# Fitting a nanobody to an ASCH domain

The target, an ASCH domain-containing protein from Pseudomonadota: MKRINAILGSGAESNPEMGPIDDYWDQVIESYPELAVDHQMRSIGIDEETTGLIIDFIKEGEKVGTFSLPWLMESENIPNSHTGQPIILLSYDGKPEIVVQITEIEETTFGEIDYEVTKIDGPPVRDPDVWIPLHRDYWNNILKPYGRACTDDMPVIVEHFKMVYSE

The starting nanobody: QVQLQESGGGLVQAGGSLRLSCAASGSIFSIYPIGWYRQAPGKEREFVAGIFPGDYTRYADSVKGRFTISRDNDTVYLQMNSLKPEDTAVYYCAALFLSVWGRSEDLAYWGQGTQVTVSS

The two are predicted to dock like this:
Amino acid sequence: MKRINAILGSGAESNPEMGPIDDYWDQVIESYPELAVDHQMRSIGIDEETTGLIIDFIKEGEKVGTFSLPWLMESENIPNSHTGQPIILLSYDGKPEIVVQITEIEETTFGEIDYEVTKIDGPPVRDPDVWIPLHRDYWNNILKPYGRACTDDMPVIVEHFKMVYSE
Amino acid sequence: QVQLQESGGGLVQAGGSLRLSCAASGSIFSIYPIGWYRQAPGKEREFVAGIFPGDYTRYADSVKGRFTISRDNDTVYLQMNSLKPEDTAVYYCAALFLSVWGRSEDLAYWGQGTQVTVSS
């Protein structure tokens, strides 16, 4: 089985030590053999505290999905995610914290996003009046080096997930 | 596109207090989580306090009970009480992106910083 490094950018640990992650994954698939498939690893946040906050929302069932951009994944040569795919979420210092599993992939465009989509995100940003301008601004900035903008036509992949391992 | 400006830093004796302010262009405080961070010479930048939509707050353990983050319509404040020499740093405010995966320094808009120096 293949582990896809889906860590984007810098500022978070982008080259974690693989030994501890291999050991963690061995524990996961020993407990849940059905998870022994191709999977991703990802990190988020700008420091230990904000990364921890997002992971806490996931552990508490307050955040039950995330978003990926086909334009960004293509530019970074990262395969798109798929239903059933496990994702190892790393702490800011590159240690494995939880595993989520994609339960549903929804393909949409930025201009079509409303509360039915944004409600999967964590409580501070769930309101579309917060979510939409925040993500338009953010995605405009990260897409600019690739000659793209966060337009209403921009494809967005909504990745619904559940936490499947938290040890 | 988003610009933040810190003010209120200075020199203070241990045990003293300072109040930092973070002013922003535009109406970002209604849509962005706002955080205070600090960086001492030779150290990595560290989280201090954050305020989120709905007045949801978080604090680093090293400042809990001494620092209070708050906001009014267009300004975020960090009230720093019982200051220690270890609090000496450049303090930055930042507008944060907590909902996206796998991002670096582009996850935040940073201010220019304000120096806080706590003498013993």
């Amino acid at each position: 089985m293949k582990r896809i490094n889906a860590i984007l950018g810098s500022g978070a640990e982008s080259n974690p030590e693989m030994g501890p992650i291999d050991d963690y994954w061995d524990q996961v698939i020993e407990s849940y053999p059905e998870l022994a498939v191709d999977h991703q690893m990802r990190s988020i946040g700008i420091d230990e505290e904000t990364t921890g906050l997002i992971i806490d929302f996931i552990k508490e069932g307050e955040k039950v999905g995330t978003f990926s951009l086909p334009w960004l994944m293509e530019s970074e040569n990262i395969p798109n995610s798929h239903t059933g795919q496990p994702i190892i979420l790393l702490s800011y210092d590159g240690k494995p914290e939880i595993v989520v599993q994609i339960t549903e992939i929804e393909e949409t465009t930025f201009g079509e996003i409303d509360y039915e989509v944004t409600k999967i995100d964590g409580p501070p940003v769930r309101d579309p009046d917060v979510w939409i301008p925040l993500h338009r601004d953010y995605w405009n900035n990260i897409l600019k080096p690739y000659g793209r903008a966060c337009t209403d036509d921009m494809p967005v992949i909504v990745e619904h997930f559940k936490m499947v391992y938290s040890e | 596109q988003v610009q933040l400006q810190e003010s209120g830093g200075g020199l203070v004796q241990a045990g003293g207090s300072l109040r930092l302010s973070c002013a922003a262009s535009g109406s970002i405080f209604s849509i962005y989580p706002i955080g205070w961070y600090r960086q001492a010479p030779g150290k990595e930048r560290e989280f201090v306090a954050g305020i989120f939509p709905g007045d949801y707050t978080r604090y680093a353990d090293s400042v809990k009970g001494r620092f209070t983050i708050s906001r009014d319509n267009d300004t975020v404040y960090l009230q720093m009480n019982s200051l220690k020499p270890e609090d000496t740093a450049v303090y930055y405010c930042a507008a944060l992106f907590l909902s996206v995966w796998g991002r670096s320094e582009d996850l935040a808009y940073w201010g220019q910083g304000t120096q806080v120096t706590v003498s013993s």

The target site includes acidic Asp47 and Glu49, a hydrophobic face around Leu53, Phe57 and Pro124, and a helix bearing Val130, Leu134, Asp137 and Tyr138. Numbering runs sequentially along each chain, without an antibody scheme.

Every structure and binding outcome here is a prediction, with nothing measured. At each step, a script mutates the best nanobody so far, the incumbent, and the variant is compared with it.

## CDR3 along the helix and acidic patch

Step 1 makes Y109F in CDR3, and predicted binding is stronger. Tyr109 hydrogen-bonds to the target's Asp137 and Asn141, whereas phenylalanine, lacking the hydroxyl, only packs against them. The contacts do not explain the gain, but the mutation is carried forward.

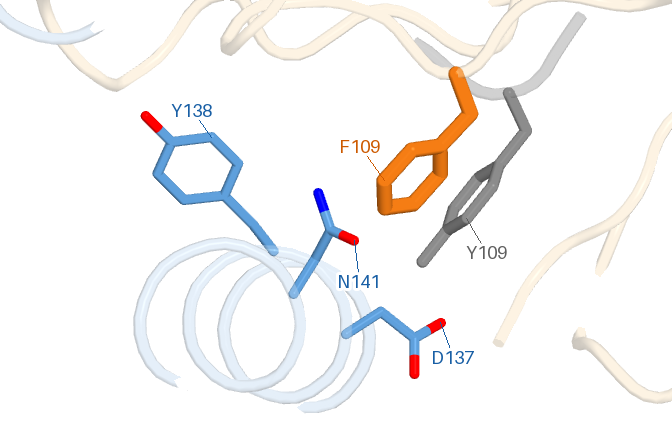
Y109F beside Asp137, Tyr138 and Asn141, with the old side chain gray, the new one orange and target residues blue. Only one of the repeated predictions is pictured each time, with dashes for its possible hydrogen bonds; the discussion ignores those that don't recur across predictions.

Step 2 combines P33L in CDR1 with L96K and F97P in CDR3, and predicted binding is much stronger. The pose shifts. Leu96 packed against the target's Ile46; Lys96 keeps that contact and adds salt bridges to Asp47 and Glu49. Position 97 moves from the target's Leu134 and Tyr138 to Ile46, while position 33 remains a glancing contact. Charge pairing is a plausible explanation, though no mutation is isolated. All three join the incumbent.

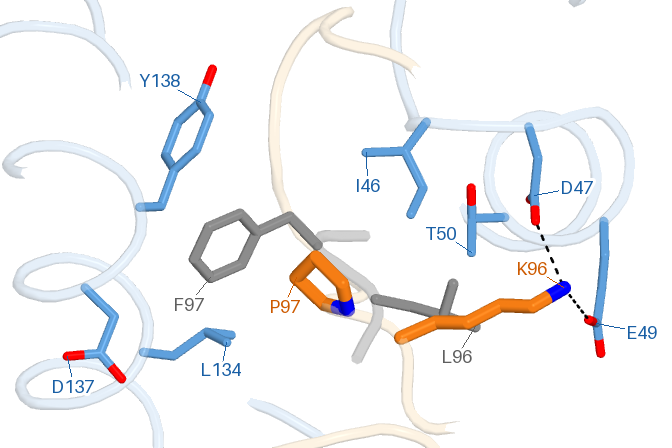
L96K and F97P with target Ile46, Asp47, Glu49, Leu134 and Tyr138.

## CDR2 and the hydrophobic face

In step 3, the CDR2 pair P53T and R58V is predicted to be very harmful. Pro53 rests on the target's Pro124 and Val130, but threonine keeps only Val130. Val58 packs against target Leu53, as arginine did. Losing proline's rigidity or a positive charge near the acidic patch could be responsible. Neither is kept.

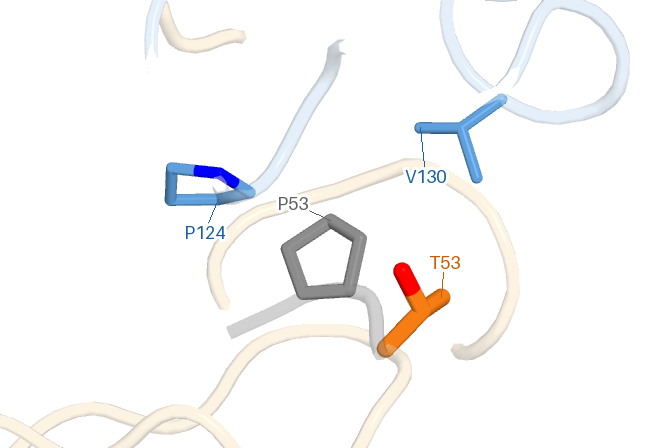
P53T beside target Pro124 and Val130.

Step 4 pairs F52A with F109Y, which is predicted to be helpful. Ala52 gives up the ring's contact with target Leu53 but still meets Pro124. Phe109 has no steady partner in this pose, and restoring tyrosine recovers the hydrogen bond to target Asp137. Given step 1, that hydroxyl's value may depend on the pose, or the gain may come from alanine. Both are adopted.

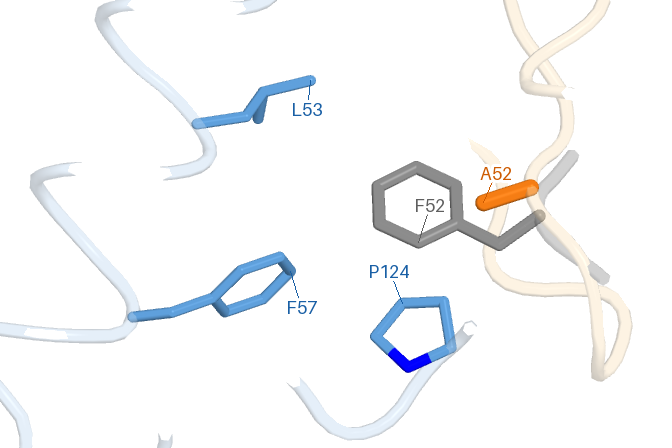
F52A near target Leu53, Phe57 and Pro124.

With I31L and L98N in step 5, predicted binding is much weaker. Leu31 in CDR1 loses isoleucine's contact with target Leu134. In CDR3, Leu98 lies against the target's Thr50, Leu53, Phe57 and Pro124, while asparagine only brushes the area. A polar amide probably suits this greasy surface poorly, though either mutation may contribute. The incumbent stays.

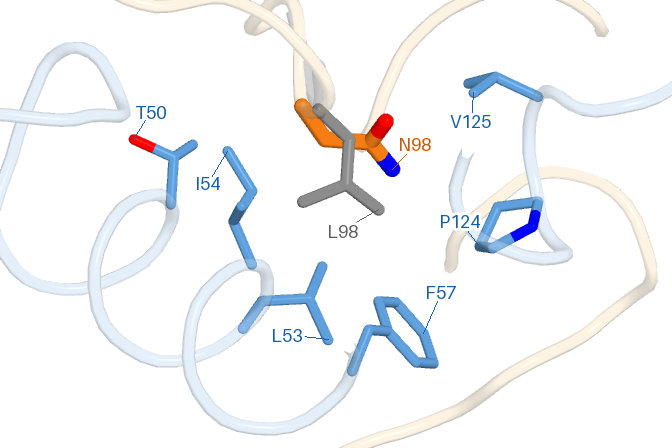
L98N among target Thr50, Leu53, Ile54, Phe57 and Pro124.

## Around the target's Glu49 and Leu53

Step 6 tries L33P, A52S and K96L, together predicted to be very harmful. They remove Lys96's salt bridges and alter the binder's contact with target Pro124 and its light touch near Glu49. No reliable pose emerges, so new contacts cannot be read, and the variant is dropped.

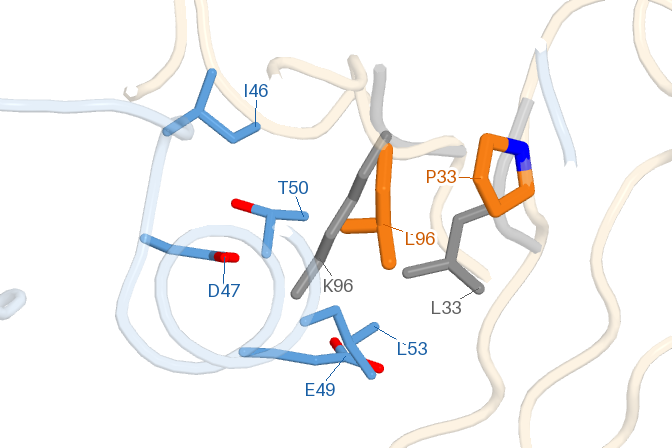
K96L and L33P laid onto the earlier design's pose, near target Ile46, Asp47, Glu49 and Leu53.

For L98Y and Y109W in step 7, predicted binding is far weaker. Tyr98 still meets the target's Leu53 and Phe57, but trades Thr50 and Pro124 for Ile54 and Val125. Trp109 loses the hydrogen bond to target Asp137 and finds no lasting partner. The larger rings may disturb the loop's fit, and both are discarded.

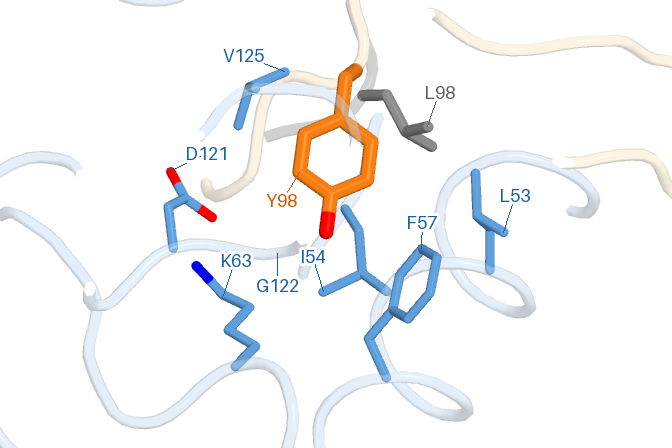
L98Y with target Leu53, Ile54, Phe57 and Val125.

Step 8 makes L33P and K96L without A52S, and predicted binding is again much weaker, with no trustworthy pose. Serine is therefore not needed for the collapse in step 6. Leucine's inability to pair with the target's Asp47 and Glu49 is the likelier cause, although proline could also reshape CDR1. The incumbent is unchanged.

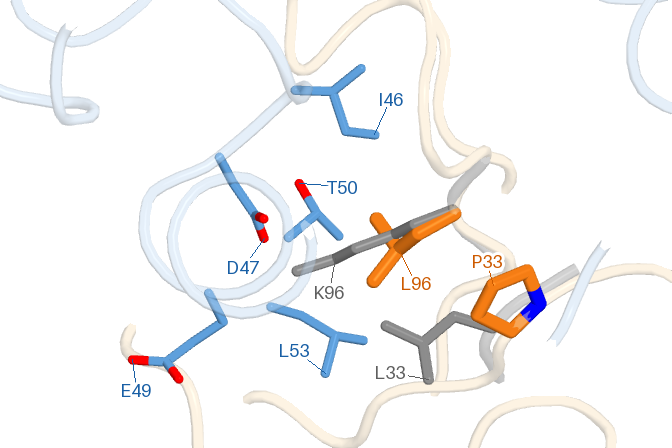
K96L and L33P near target Asp47, Glu49, Thr50 and Leu53.

## The tip of CDR3

Step 9, G102A, is predicted to be harmless, with no clear gain. Glycine's backbone hydrogen bond to target Ser43 gives way to packing on Leu8 and a backbone bond to Tyr138. The exchange seems roughly even, and Gly102 stays.

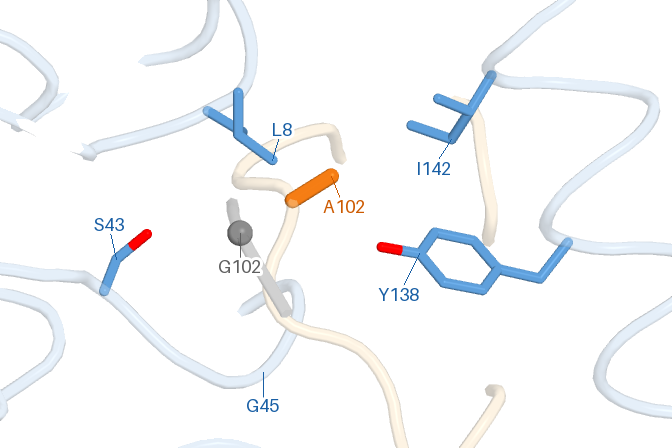
G102A near target Leu8, Ser43 and Tyr138.

In step 10, S99I, W101R and S104L are predicted to be harmful. Ile99 packs against the target but cannot make serine's side-chain hydrogen bonds to Asp121 and His135. Arg101 exchanges tryptophan's packing on target Ala6, Leu8, Arg42, Ser68 and Met73 for a salt bridge to Glu76. Leu104 turns a slight touch into packing on target Ile46 and Asp47. The new contacts apparently fail to repay the losses, and none is kept.

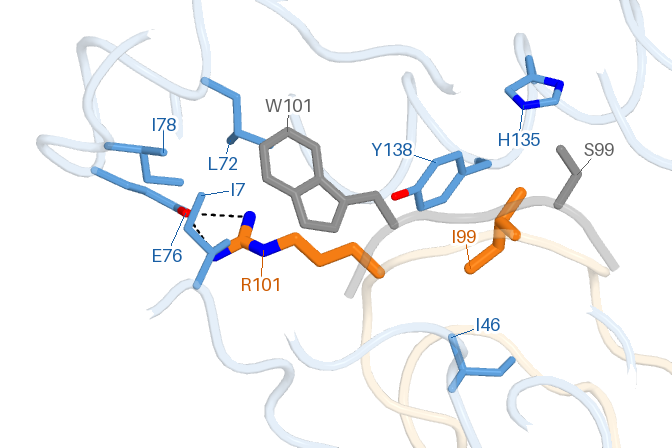
W101R and S99I with target Ile46, Glu76, His135 and Tyr138.

## CDR1 and the neighbouring loops

Step 11 introduces S30R and L33R, and predicted binding is much weaker. Arg30, like serine, only grazes target Val130. Arg33 goes beyond leucine's light contact to form a salt bridge with target Glu49, but the binder's Arg58 loses its own bridge there. The arginines may compete for that carboxylate. The pair is rejected.

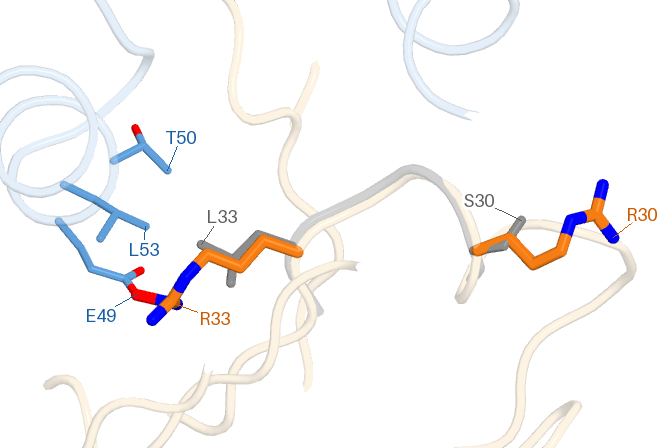
L33R and S30R, with target Glu49, Thr50 and Leu53.

Step 12 tests I31M alone, which is predicted to be harmful. Methionine retains the target's Pro133 and Leu134 but loses Val130, suggesting that its flexible chain covers this patch less well. Ile31 remains.

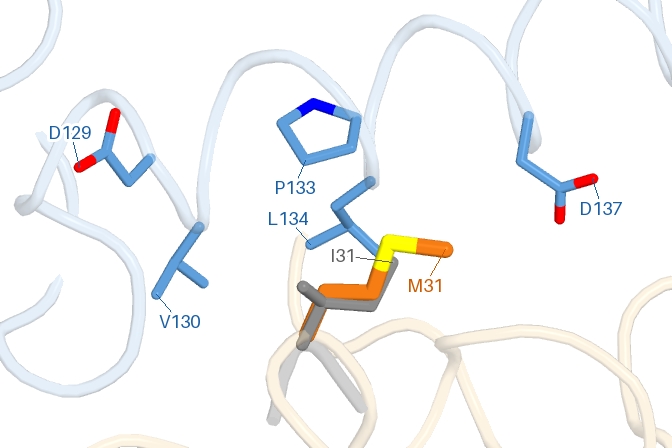
I31M beside target Val130, Pro133 and Leu134.

Step 13 changes CDR3 with G102D, S104G and L107V, and predicted binding is far weaker. Asp102 shifts the backbone hydrogen bond from target Ser43 to Gly45, position 104 remains marginal, and the shorter Val107 loses target Asn141. Added negative charge may suit this acidic target poorly, but the effects cannot be separated. The incumbent holds.

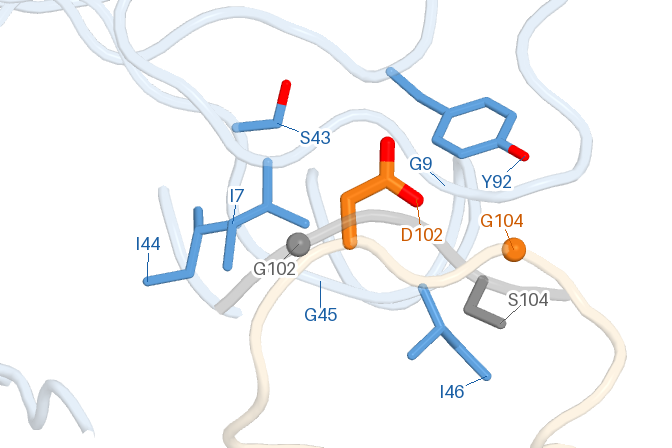
G102D and S104G near target Gly9, Ser43, Gly45 and Ile46.

Step 14, with Y56F, R58Q and S99F, is predicted to be very harmful. Phe56 extends its packing from target Pro124 to Phe57 and Pro123. However, Gln58 loses the salt bridge to target Glu49, and Phe99 swaps hydrogen bonds with Asp121 and His135 for broad packing around Phe57 and Pro124. The lost polar pairings may matter more than the added surface. All three are dropped.

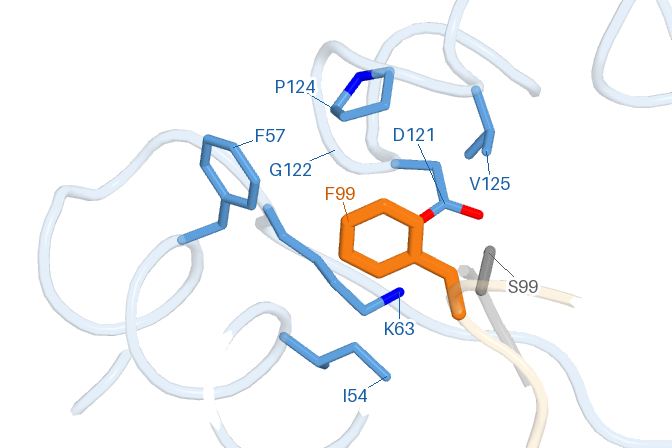
S99F among target Ile54, Phe57, Asp121 and Pro124.

With I31F and I34T in step 15, predicted binding is stronger. Phe31 covers the target's Val130, Pro133 and Leu134, as isoleucine did, while position 34 has no regular contact before or after. The broad ring may fit better, though threonine could help indirectly. Both enter the incumbent.

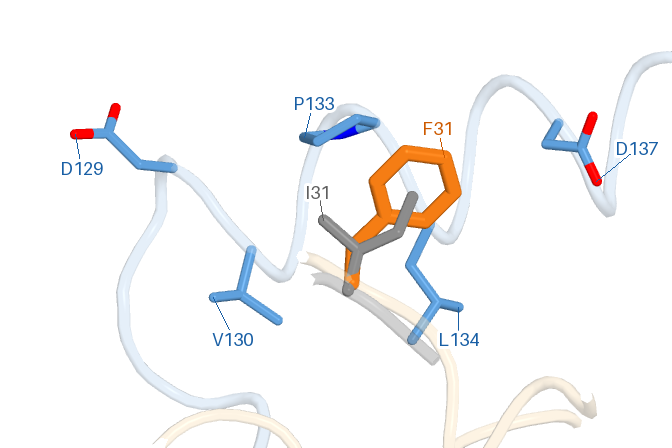
I31F against target Val130, Pro133 and Leu134.

Step 16 brings A52L, W101F and A108H, and predicted binding is much weaker. Leu52 meets target Pro124 just as alanine does, and position 108 remains peripheral. Phe101 keeps target Leu8 but moves toward Leu69, Leu72, Trp139 and Ile142, losing the backbone bond to Tyr138. The smaller ring may reseat the loop unfavorably. The variant is set aside.

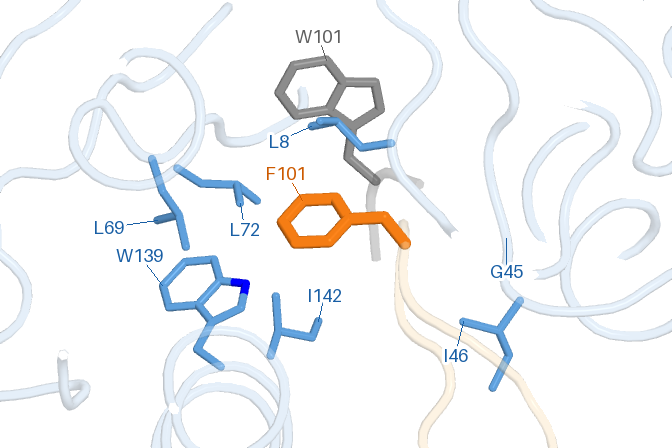
W101F with target Leu8, Leu69, Leu72, Trp139 and Ile142.

In step 17, Y32R and L33E are predicted to be very harmful. Tyr32 packs on target Leu134 and hydrogen-bonds to Asp137, while Leu33 lies against target Glu49, which could repel a glutamate. The variant has no dependable pose to check this against, and it is not kept.

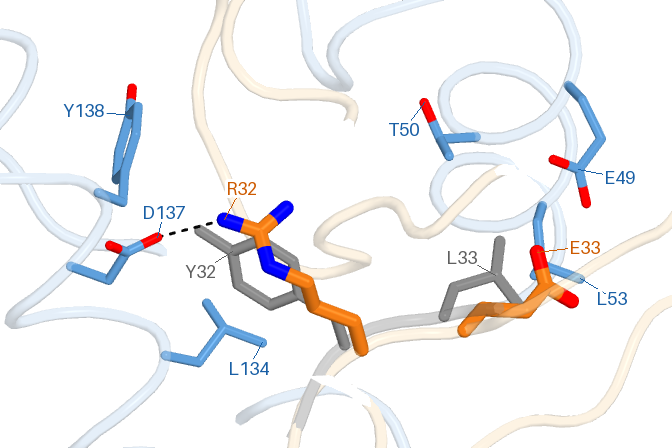
Y32R and L33E with target Glu49, Leu134 and Asp137.

## The whole interface

The best design comes from step 15 and carries I31F, P33L, I34T, F52A, L96K and F97P. Its modelled interface is confident, and its predicted binding is much stronger than the starting nanobody's.

Its sequence: QVQLQESGGGLVQAGGSLRLSCAASGSIFSFYLTGWYRQAPGKEREFVAGIAPGDYTRYADSVKGRFTISRDNDTVYLQMNSLKPEDTAVYYCAAKPLSVWGRSEDLAYWGQGTQVTVSS

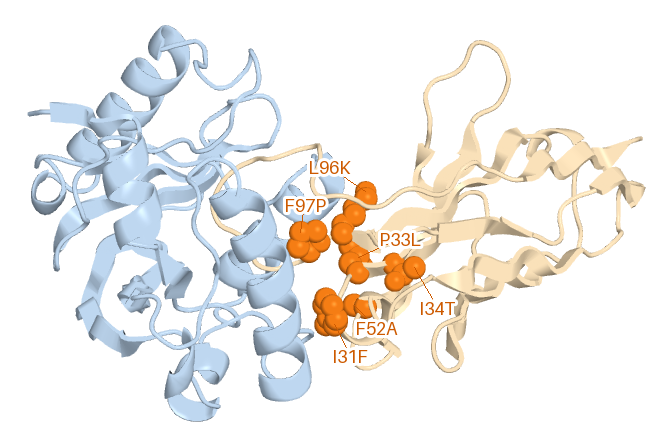
The final complex, target pale blue and binder pale orange, with side chains that differ from the start as orange spheres.

The predictions favor positive charge from binder Lys96, facing the target's Asp47 and Glu49, and Arg58, facing Glu49. They favor hydrophobic binder residues elsewhere: Leu98 on the target's Leu53 and Phe57, Pro53 and a small Ala52 on Pro124, Phe31 on Val130 through Leu134, and Trp101 beside Leu8 and Met73. The binder's Ser99 supplies hydrogen bonds to target Asp121 and His135, and Tyr32 and Tyr109 to Asp137.

In the binder, they disfavor methionine at 31 and combinations that remove Lys96 or Arg58, put either charge at 33, make 98 polar or aromatic, enlarge Ser99 or replace Trp101. Most of these preferences come from grouped mutations, so each position's share remains uncertain.